The target is a carboxymuconolactone decarboxylase-like domain-containing protein from Planctomycetota.

Target sequence: MARRRGRCVCHNAIFDPSDSRRGDNMIPKRYRQMHADHPEYMRAYEDLGKAARESGPLNDREVALVKLAISLGAGLEGAAHSHCRKALEAGCTPDDLRHVAMLSAPTIGFPTMMRAKSWVEDVIDPKPE

Starting nanobody: EVQLVESGGGVVQPGGSLRLSCAASGFAISSGAAYWYRQAAGIERELIASIAVGGAPYYVDSVKGRFTISRDNSENTMYLQMNSLRAEDTGLYYCAKIEWRRGPDGSPFLEAVLVWGQGTLVTVSS

A model of the two together, with the target as the first chain:
């Protein structure tokens, strides 16, 4: 499906109509299906994530930005969108996310950074200033 | 109709304290991360504190230990307690909050939109 630049394109989980914006509708269908089909596998996977987060001194904001950077560097569009959402929930700002994308160019190259930036901008529309 | 309204600004002497309030209407303050920014004359707005959806606070170094961000979900209000105020804390203080909105046709995903209040002035005069 073609993405329209300049208006707003958002690749987030389906919105939960309840008052919770963090409900099961914000989680991708494929991720929810994995929980339904493989609950023990997903429990172990989530435990690994918790252990990784707890294995060092980084705070939740720093962890969220690092996970976003890894997703951008690995070229994982869906993970990048998800980690943008998680970073905002952790209290990072839209400018923090833009900065992460910009920082990638010396490592992954300018054209690849532009792709990464576009994935961030899918979640946070271009800066109003 | 979604609004954030700041209050509690005023004139205070160095070393003094103020508590700012950010009242939300049209959404739950807890439905996304919320932020305090400030803007001194001639400078871009800068983040000073945030509160995550889960309640975890974050502070920039210049206010850490002096300012406390908090949230009262029953009053649908976020607060900034500012202690030990200094002349450099003078500025217009804005609250902001992420609101998730559905994007244009063809997108199944939510867009993060930053909602701003109009600001409340804090003057620390020496």
């Amino acid at each position: 499906m073609a993405r329209r630049r300049g208006r707003c394109v958002c690749h987030n989980a389906i919105f939960d109509p309840s008052d919770s914006r963090r409900g099961d509708n914000m989680i991708p269908k494929r991720y929810r299906q994995m929980h339904a089909d493989h609950p023990e596998y997903m429990r172990a996977y989530e435990d690994l994530g918790k252990a990784a987060r707890e294995s060092g001194p980084l705070n939740d904001r720093e962890v969220a930005l690092v996970k976003l950077a890894i997703s951008l560097g690995a070229g994982l569009e869906g993970a990048a969108h998800s980690h943008c959402r998680k970073a905002l929930e952790a209290g990072c700002t839209p400018d923090d996310l833009r900065h992460v994308a910009m920082l990638s160019a010396p490592t992954i190259g300018f054209p690849t950074m532009m792709r990464a930036k576009s994935w961030v901008e899918d979640v946070i529309d271009p800066k109003p200033e | 109709e979604v609004q954030l309204v700041e209050s509690g600004g005023g004139v205070v002497q160095p070393g003094g304290s103020l508590r700012l309030s950010c009242a939300a209407s049209g959404f739950a303050i807890s439905s996304g991360a919320a932020y305090w920014y400030r803007q001194a004359a001639g400078i871009e707005r800068e983040l000073i504190a945030s509160i995550a959806v889960g309640g975890a606070p974050y502070y920039v170094d210049s206010v850490k230990g002096r300012f406390t961000i908090s949230r009262d979900n029953s009053e649908n209000t976020m607060y900034l307690q500012m202690n030990s105020l200094r002349a450099e804390d003078t500025g217009l203080y804005y609250c902001a909050k992420i609101e998730w909105r559905r994007g244009p046709d063809g997108s199944p995903f939510l867009e993060a939109v930053l909602v701003w209040g109009q600001g409340t002035l804090v003057t620390v005069s020496s």

Every structure and effect described here is a computer prediction, not a measurement.

## Round 1

Our starting nanobody, numbered sequentially like the target, is the first reference. We mutate tyrosine 58 to glutamine in CDR2, plus isoleucine 98 to methionine and proline 108 to phenylalanine in CDR3. Tyr58 rests against target Arg61 and Ile98 against target Pro94, while Pro108 grazes target Asn12 and Ile14.

Predicted binding is sharply reduced, and no reliable pose emerges. Disturbed packing at 58 or 98 may be responsible.

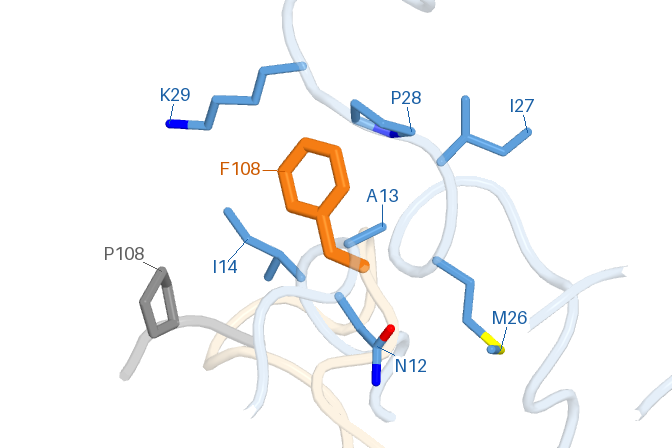
Proline 108 to phenylalanine, overlaid on the reference pose near target Asn12 and Ile14, with the old side chain gray, the new orange and the target blue. Only one of the repeated predictions is pictured each time, with dashes for its possible hydrogen bonds; the text follows the consensus of the predictions, so the two can differ.

## Round 2

In CDR3, we change isoleucine 98 to glutamine and glycine 106 to alanine. Only Ile98 has a steady partner, target Pro94.

The pair greatly reduces predicted binding and leaves the pose uncertain. A polar amide probably suits proline's nonpolar ring poorly.

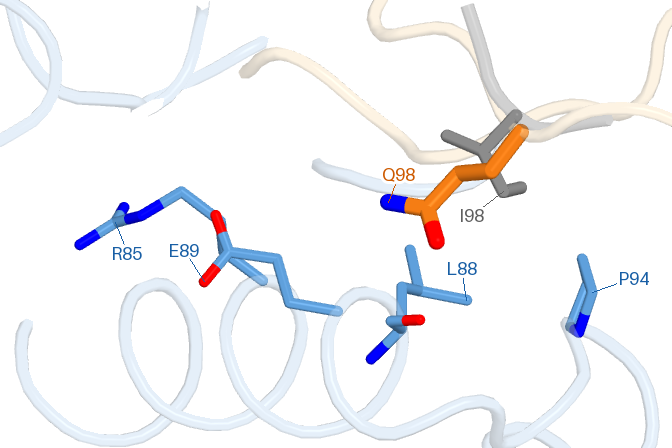
Isoleucine 98 to glutamine, overlaid on the reference pose near target Leu88 and Pro94.

## Round 3

Next come tyrosine 35 to threonine in CDR1 and alanine 52 to asparagine in CDR2. Tyr35 lies along target Gly91 to Thr93, hydrogen bonding to the Cys92 backbone, and Ala52 touches target Ala90.

Predicted binding is much reduced, with no dependable placement. Threonine is likely too short to make tyrosine's hydrogen bond, and asparagine may crowd its neighbors.

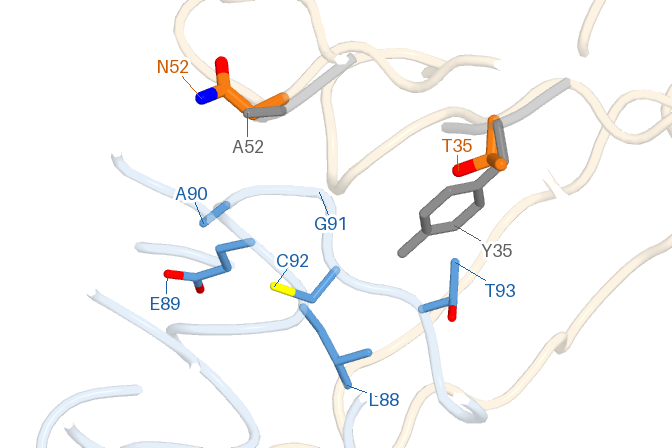
Tyrosine 35 to threonine and alanine 52 to asparagine, overlaid on the reference pose beside target Ala90 to Thr93.

## Round 4

Now take arginine 102 to serine and serine 107 to phenylalanine. Neither original CDR3 residue touches the target consistently.

We see a large reduction in predicted binding and no trustworthy pose. The contacts don't explain it.

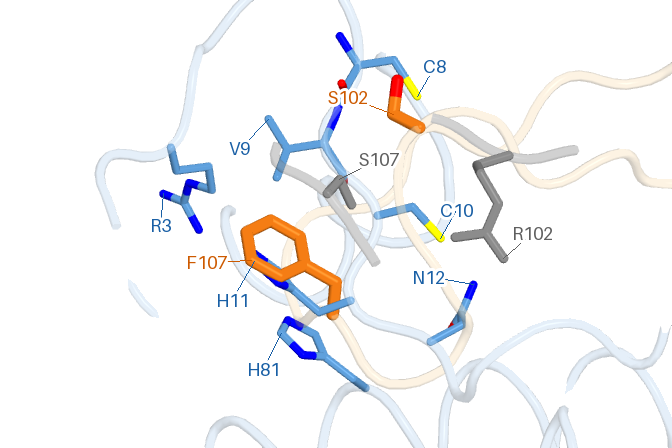
Arginine 102 to serine and serine 107 to phenylalanine, overlaid on the reference pose near target Cys8 to Asn12.

## Round 5

Still in CDR3, we pair arginine 102 to isoleucine with alanine 112 to tryptophan. Arg102 has no steady partner, while Ala112 forms a backbone-to-backbone hydrogen bond with target Val123.

Predicted binding is strongly reduced, and the pose is unresolved. Tryptophan may be too bulky where two backbones meet.

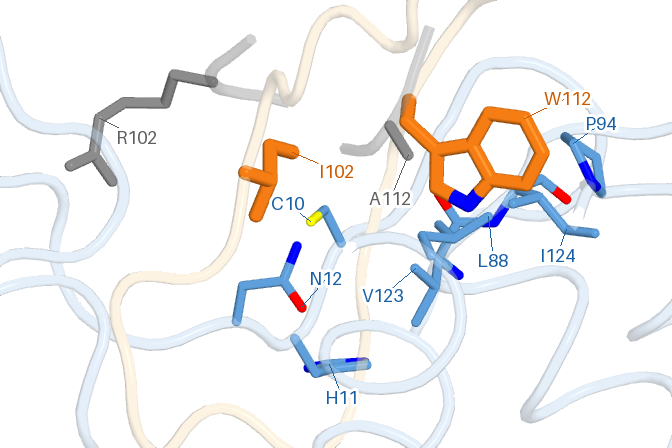
Alanine 112 to tryptophan and arginine 102 to isoleucine, overlaid on the reference pose with target Asn12 and Val123.

## Round 6

Three CDR3 neighbors change: phenylalanine 109 to lysine, leucine 110 to aspartate and glutamate 111 to proline. Phe109 has no lasting contact, Leu110 brushes target Phe15 and Met26, and Glu111 sits near target Asp125, another negative charge.

Predicted binding is greatly improved, and this becomes the reference. In a shifted pose, Asp110 forms a salt bridge with target Arg85 and touches target Val123, while Pro111 lies against target Val123 to Asp125. Lys109 finds no steady partner, and binder Ile98 gains target Leu88. Trading charge repulsion for attraction plausibly helps, though no mutation is tested alone.

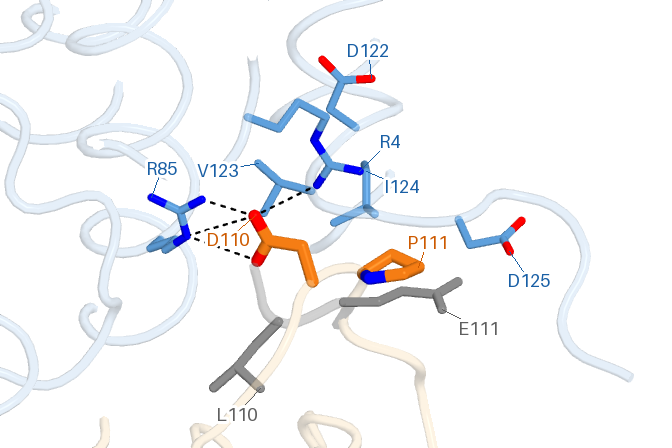
Leucine 110 to aspartate and glutamate 111 to proline near target Arg85 and Asp125, with the old binder overlaid on the new pose.

## Round 7

Consider serine 31 to tyrosine in CDR1, with leucine 114 to valine in CDR3. Ser31 lacks a stable contact, and Leu114 just reaches target Pro94.

Here predicted binding is reduced. Tyr31 meets target Pro17 and Val114 keeps the light contact, but the pose moves and binder Pro111 loses target Val123. That loss may outweigh the gain.

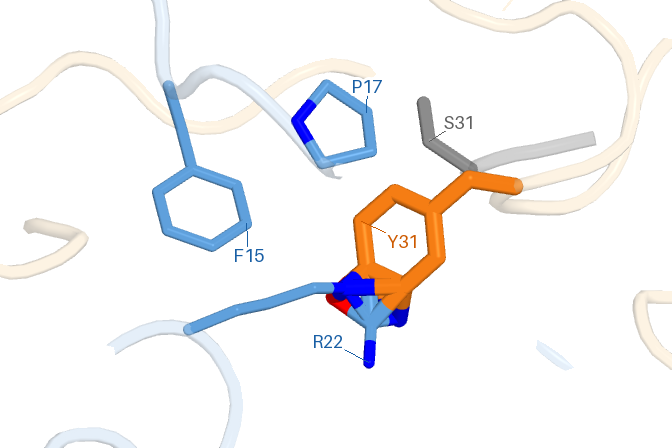
Serine 31 to tyrosine near target Pro17, with the old binder overlaid on the new pose.

## Round 8

In CDR3, we mutate glycine 103 to tyrosine and proline 111 to tyrosine. Gly103 has no regular partner, while Pro111 touches target Val123 to Asp125.

This improves predicted binding, so both mutations carry forward. As the pose adjusts, Tyr103 hydrogen bonds to the backbone of target Asp122 and rests against it and Pro126. Tyr111 covers target Val123 and Pro126. The broad rings probably give this stretch more surface to pack against.

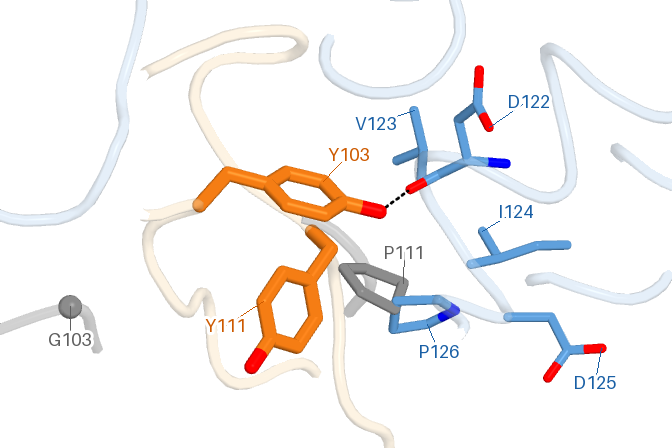
Proline 111 to tyrosine and glycine 103 to tyrosine beside target Asp122 to Pro126.

## Round 9

Valine 53 to arginine and tyrosine 58 to tryptophan in CDR2 accompany alanine 112 to valine in CDR3. Val53 touches target Glu89 and pairs with its backbone, Tyr58 meets target Arg61, and Ala112 pairs with the backbone of target Val123.

Predicted binding is heavily reduced. Yet those contacts survive, Arg53 adds a salt bridge to target Glu89, and Val112 reaches target Leu88 and Ile124. The pose shifts, and losses include binder Trp100's packing against target Val123. Perhaps the larger side chains fit at their neighbors' expense.

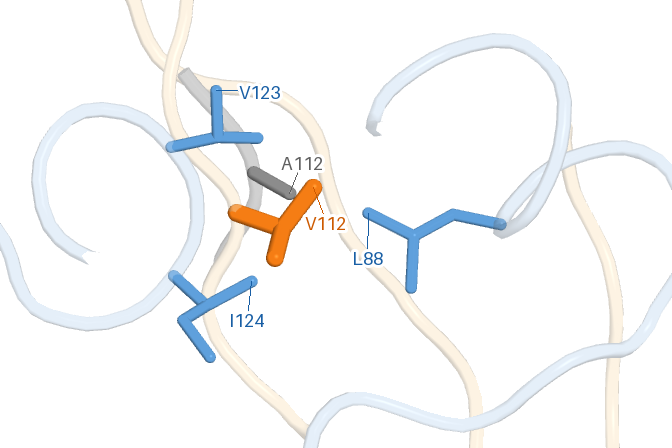
Alanine 112 to valine among target Leu88, Val123 and Ile124.

## Round 10

Next, in CDR3, are serine 107 to arginine and lysine 109 to phenylalanine. Ser107 makes no steady contact, and Lys109 is near target Arg85, also positive.

Predicted binding is improved, giving us a new reference. With the pose shifted, Phe109 settles against target His81, Asp122 and Val123, while Arg107 only skims target Asp122 and Lys127. Phenylalanine had no partner here in the starting pose, but now it likely helps by replacing repulsion with packing.

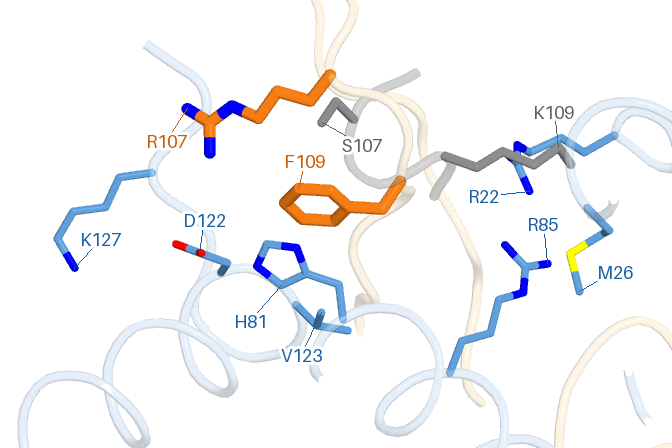
Lysine 109 to phenylalanine and serine 107 to arginine near target His81, Arg85 and Asp122.

## Round 11

Now we change tryptophan 100 to glutamine and tyrosine 103 to histidine in CDR3. Trp100 spans target Arg85, Leu88 and Val123. Tyr103 bonds to the backbone of target Asp122 and touches Pro126.

The result is far weaker predicted binding. Gln100 makes only glancing contacts, and His103 keeps the hydrogen bond but loses the proline. The pose moves, binder Arg107 gains a salt bridge to target Asp122, and binder Asp110 loses its own. Lost aromatic surface is a likely cause.

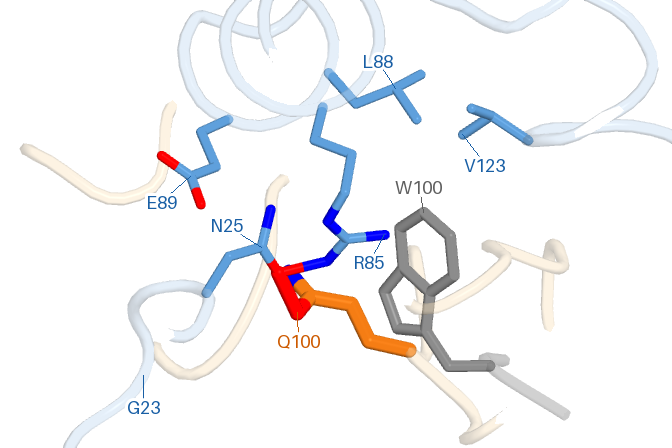
Tryptophan 100 to glutamine near target Arg85, Leu88 and Val123.

## Round 12

We combine serine 50 to aspartate in CDR2 with isoleucine 98 to threonine in CDR3. Ser50 hydrogen bonds to the backbone of target Gly91, and Ile98 contacts target Leu88 and Pro94.

Predicted binding is sharply reduced, without a credible pose. Aspartate may bury a charge against the backbone, while threonine offers less nonpolar surface.

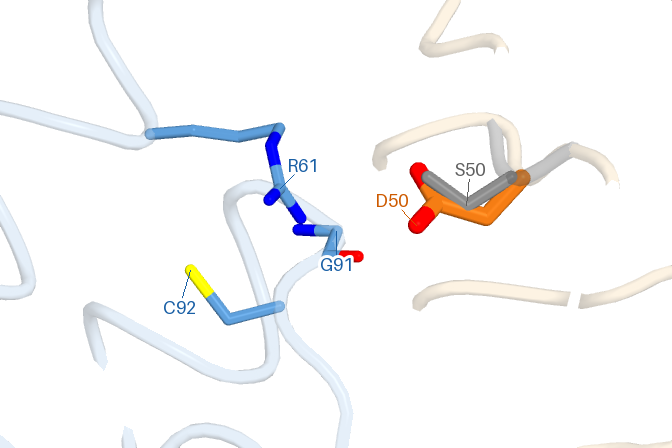
Serine 50 to aspartate, overlaid on the reference pose near target Gly91.

## Round 13

This time it is serine 50 to tyrosine, with arginine 102 to glutamate in CDR3. Ser50 nestles against target Gly91, and Arg102 lies near the like-charged target Arg21.

Predicted binding falls steeply, and the placement is unreliable. Position 50 may lack room for a ring, and any benefit from reversing the charge is not apparent.

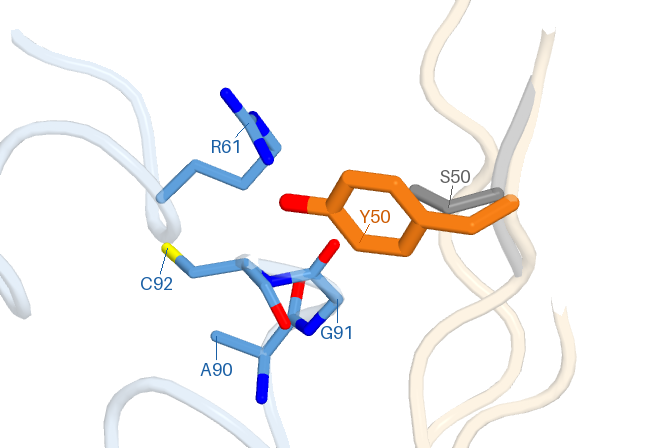
Serine 50 to tyrosine, overlaid on the reference pose near target Arg61 and Gly91.

## Round 14

Take isoleucine 98 to leucine and tyrosine 111 to aspartate. In CDR3, Ile98 touches target Leu88 and Pro94, and Tyr111 touches target Val123 and Pro126.

Together they greatly reduce predicted binding, leaving no clear pose. Aspartate removes a ring and may restore repulsion with target Asp125. Leucine's different branching could also matter.

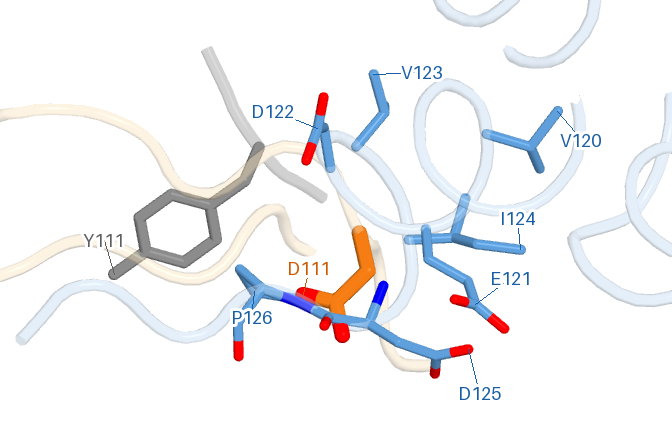
Tyrosine 111 to aspartate, overlaid on the reference pose near target Val123, Asp125 and Pro126.

## Round 15

The CDR3 mutations are arginine 102 to aspartate, proline 104 to glycine and phenylalanine 109 to tyrosine. Arg102 neighbors target Arg21, Pro104 has no steady partner, and Phe109 contacts target His81, Asp122 and Val123.

Predicted binding is much reduced. The pose changes, and none of the new residues holds a contact. Glycine may loosen a loop that proline keeps in shape.

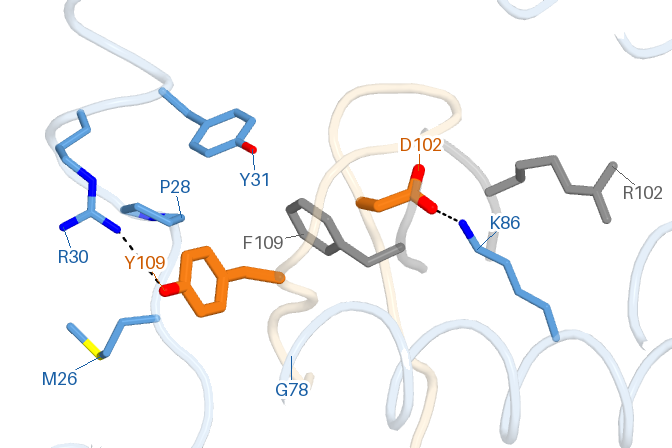
Phenylalanine 109 to tyrosine and arginine 102 to aspartate, with target Met26 and Tyr31 and the old binder overlaid on the new pose.

## Round 16

Arginine 102 to aspartate and phenylalanine 109 to tyrosine return, from the same surroundings, now with leucine replacing aspartate 110. Asp110 holds the salt bridge to target Arg85.

Predicted binding is reduced. Asp102 hydrogen bonds to target Asn25, and Leu110 touches target Asn25 and Met26. However, the salt bridge is gone, and binder Tyr109 and Trp100 both miss target Val123, which probably costs more.

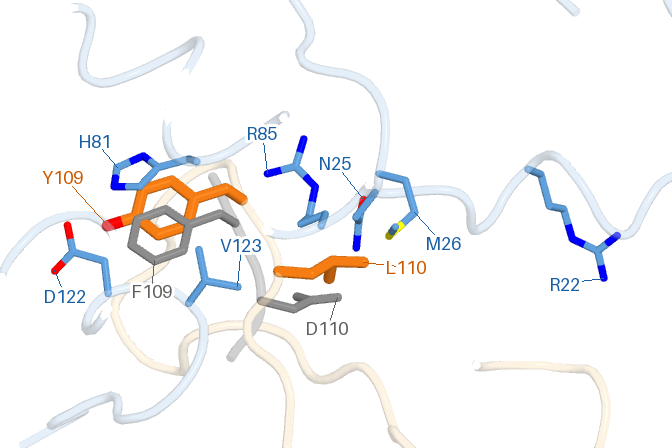
Aspartate 110 to leucine and phenylalanine 109 to tyrosine near target Asn25, His81 and Arg85.

## Round 17

We mutate tyrosine 103 to leucine and phenylalanine 109 to lysine. Between them, these CDR3 rings engage target His81, Asp122, Val123 and Pro126.

This reduces predicted binding. In an altered pose, Leu103 keeps target Pro126 but lacks the hydrogen bond. Lys109 lies against target Arg85, whose salt bridge to binder Asp110 gives way to a backbone hydrogen bond. Lysine also accompanies the improvement in round 6, so it seems tolerated but less suitable than phenylalanine here.

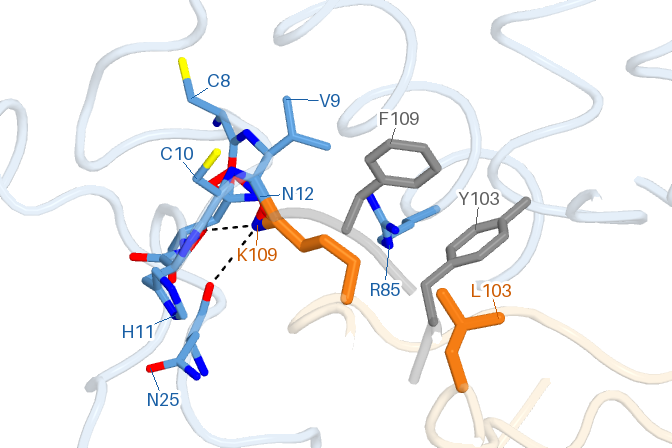
Phenylalanine 109 to lysine and tyrosine 103 to leucine, with target Asn25 and Arg85.

## Round 18

Here we have tyrosine 58 to lysine in CDR2, with proline 104 to leucine and alanine 112 to tyrosine in CDR3. Tyr58 meets target Arg61, Pro104 has no lasting contact, and Ala112 bonds to the backbone of target Val123.

Predicted binding is strongly reduced, and no convincing pose appears. Lysine may repel the arginine, and tyrosine may obstruct the backbone pairing.

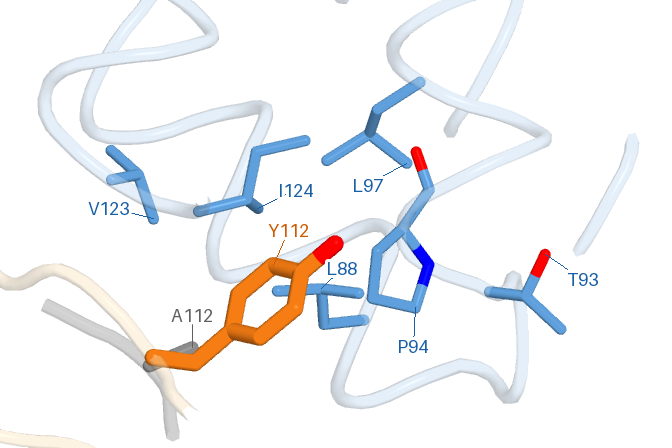
Alanine 112 to tyrosine, overlaid on the reference pose near target Leu88, Val123 and Ile124.

## What the predictions favor

The best design is the round 10 variant, which combines rounds 6, 8 and 10 and has greatly improved predicted binding over the start.

Its sequence: EVQLVESGGGVVQPGGSLRLSCAASGFAISSGAAYWYRQAAGIERELIASIAVGGAPYYVDSVKGRFTISRDNSENTMYLQMNSLRAEDTGLYYCAKIEWRRYPDGRPFDYAVLVWGQGTLVTVSS

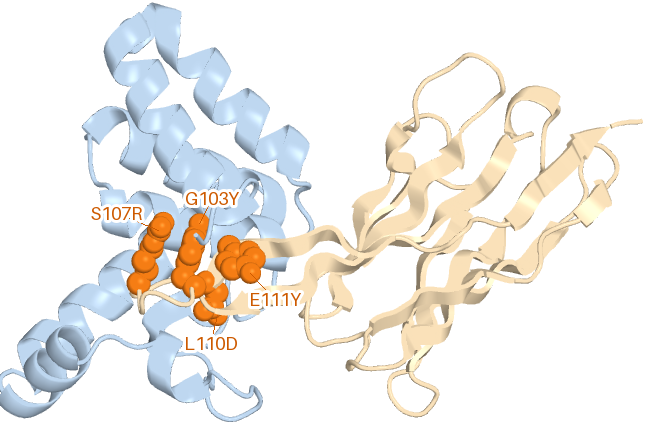
The final complex, with the target pale blue, the binder pale orange and side chains that differ from the start as orange spheres.

The predictions favor a binder that holds two target regions, although grouped mutations make each preference an inference. Around target Leu88 to Pro94, binder Tyr35, Ser50 and Val53 hydrogen bond to the backbone, while Leu47, Ala52 and Ile98 supply nonpolar packing. Binder Tyr58 lays a ring against target Arg61.

Across target His81, Arg85 and Asp122 to Pro126, they favor aromatic side chains at binder positions 100, 103, 109 and 111. Aspartate at binder 110 complements the arginine, and alanine at 112 leaves room for backbone pairing.

They argue against extra bulk at binder 50 or 112, negative charge at 50 or 111, lysine at 109, and trading established contacts for new ones at the edge.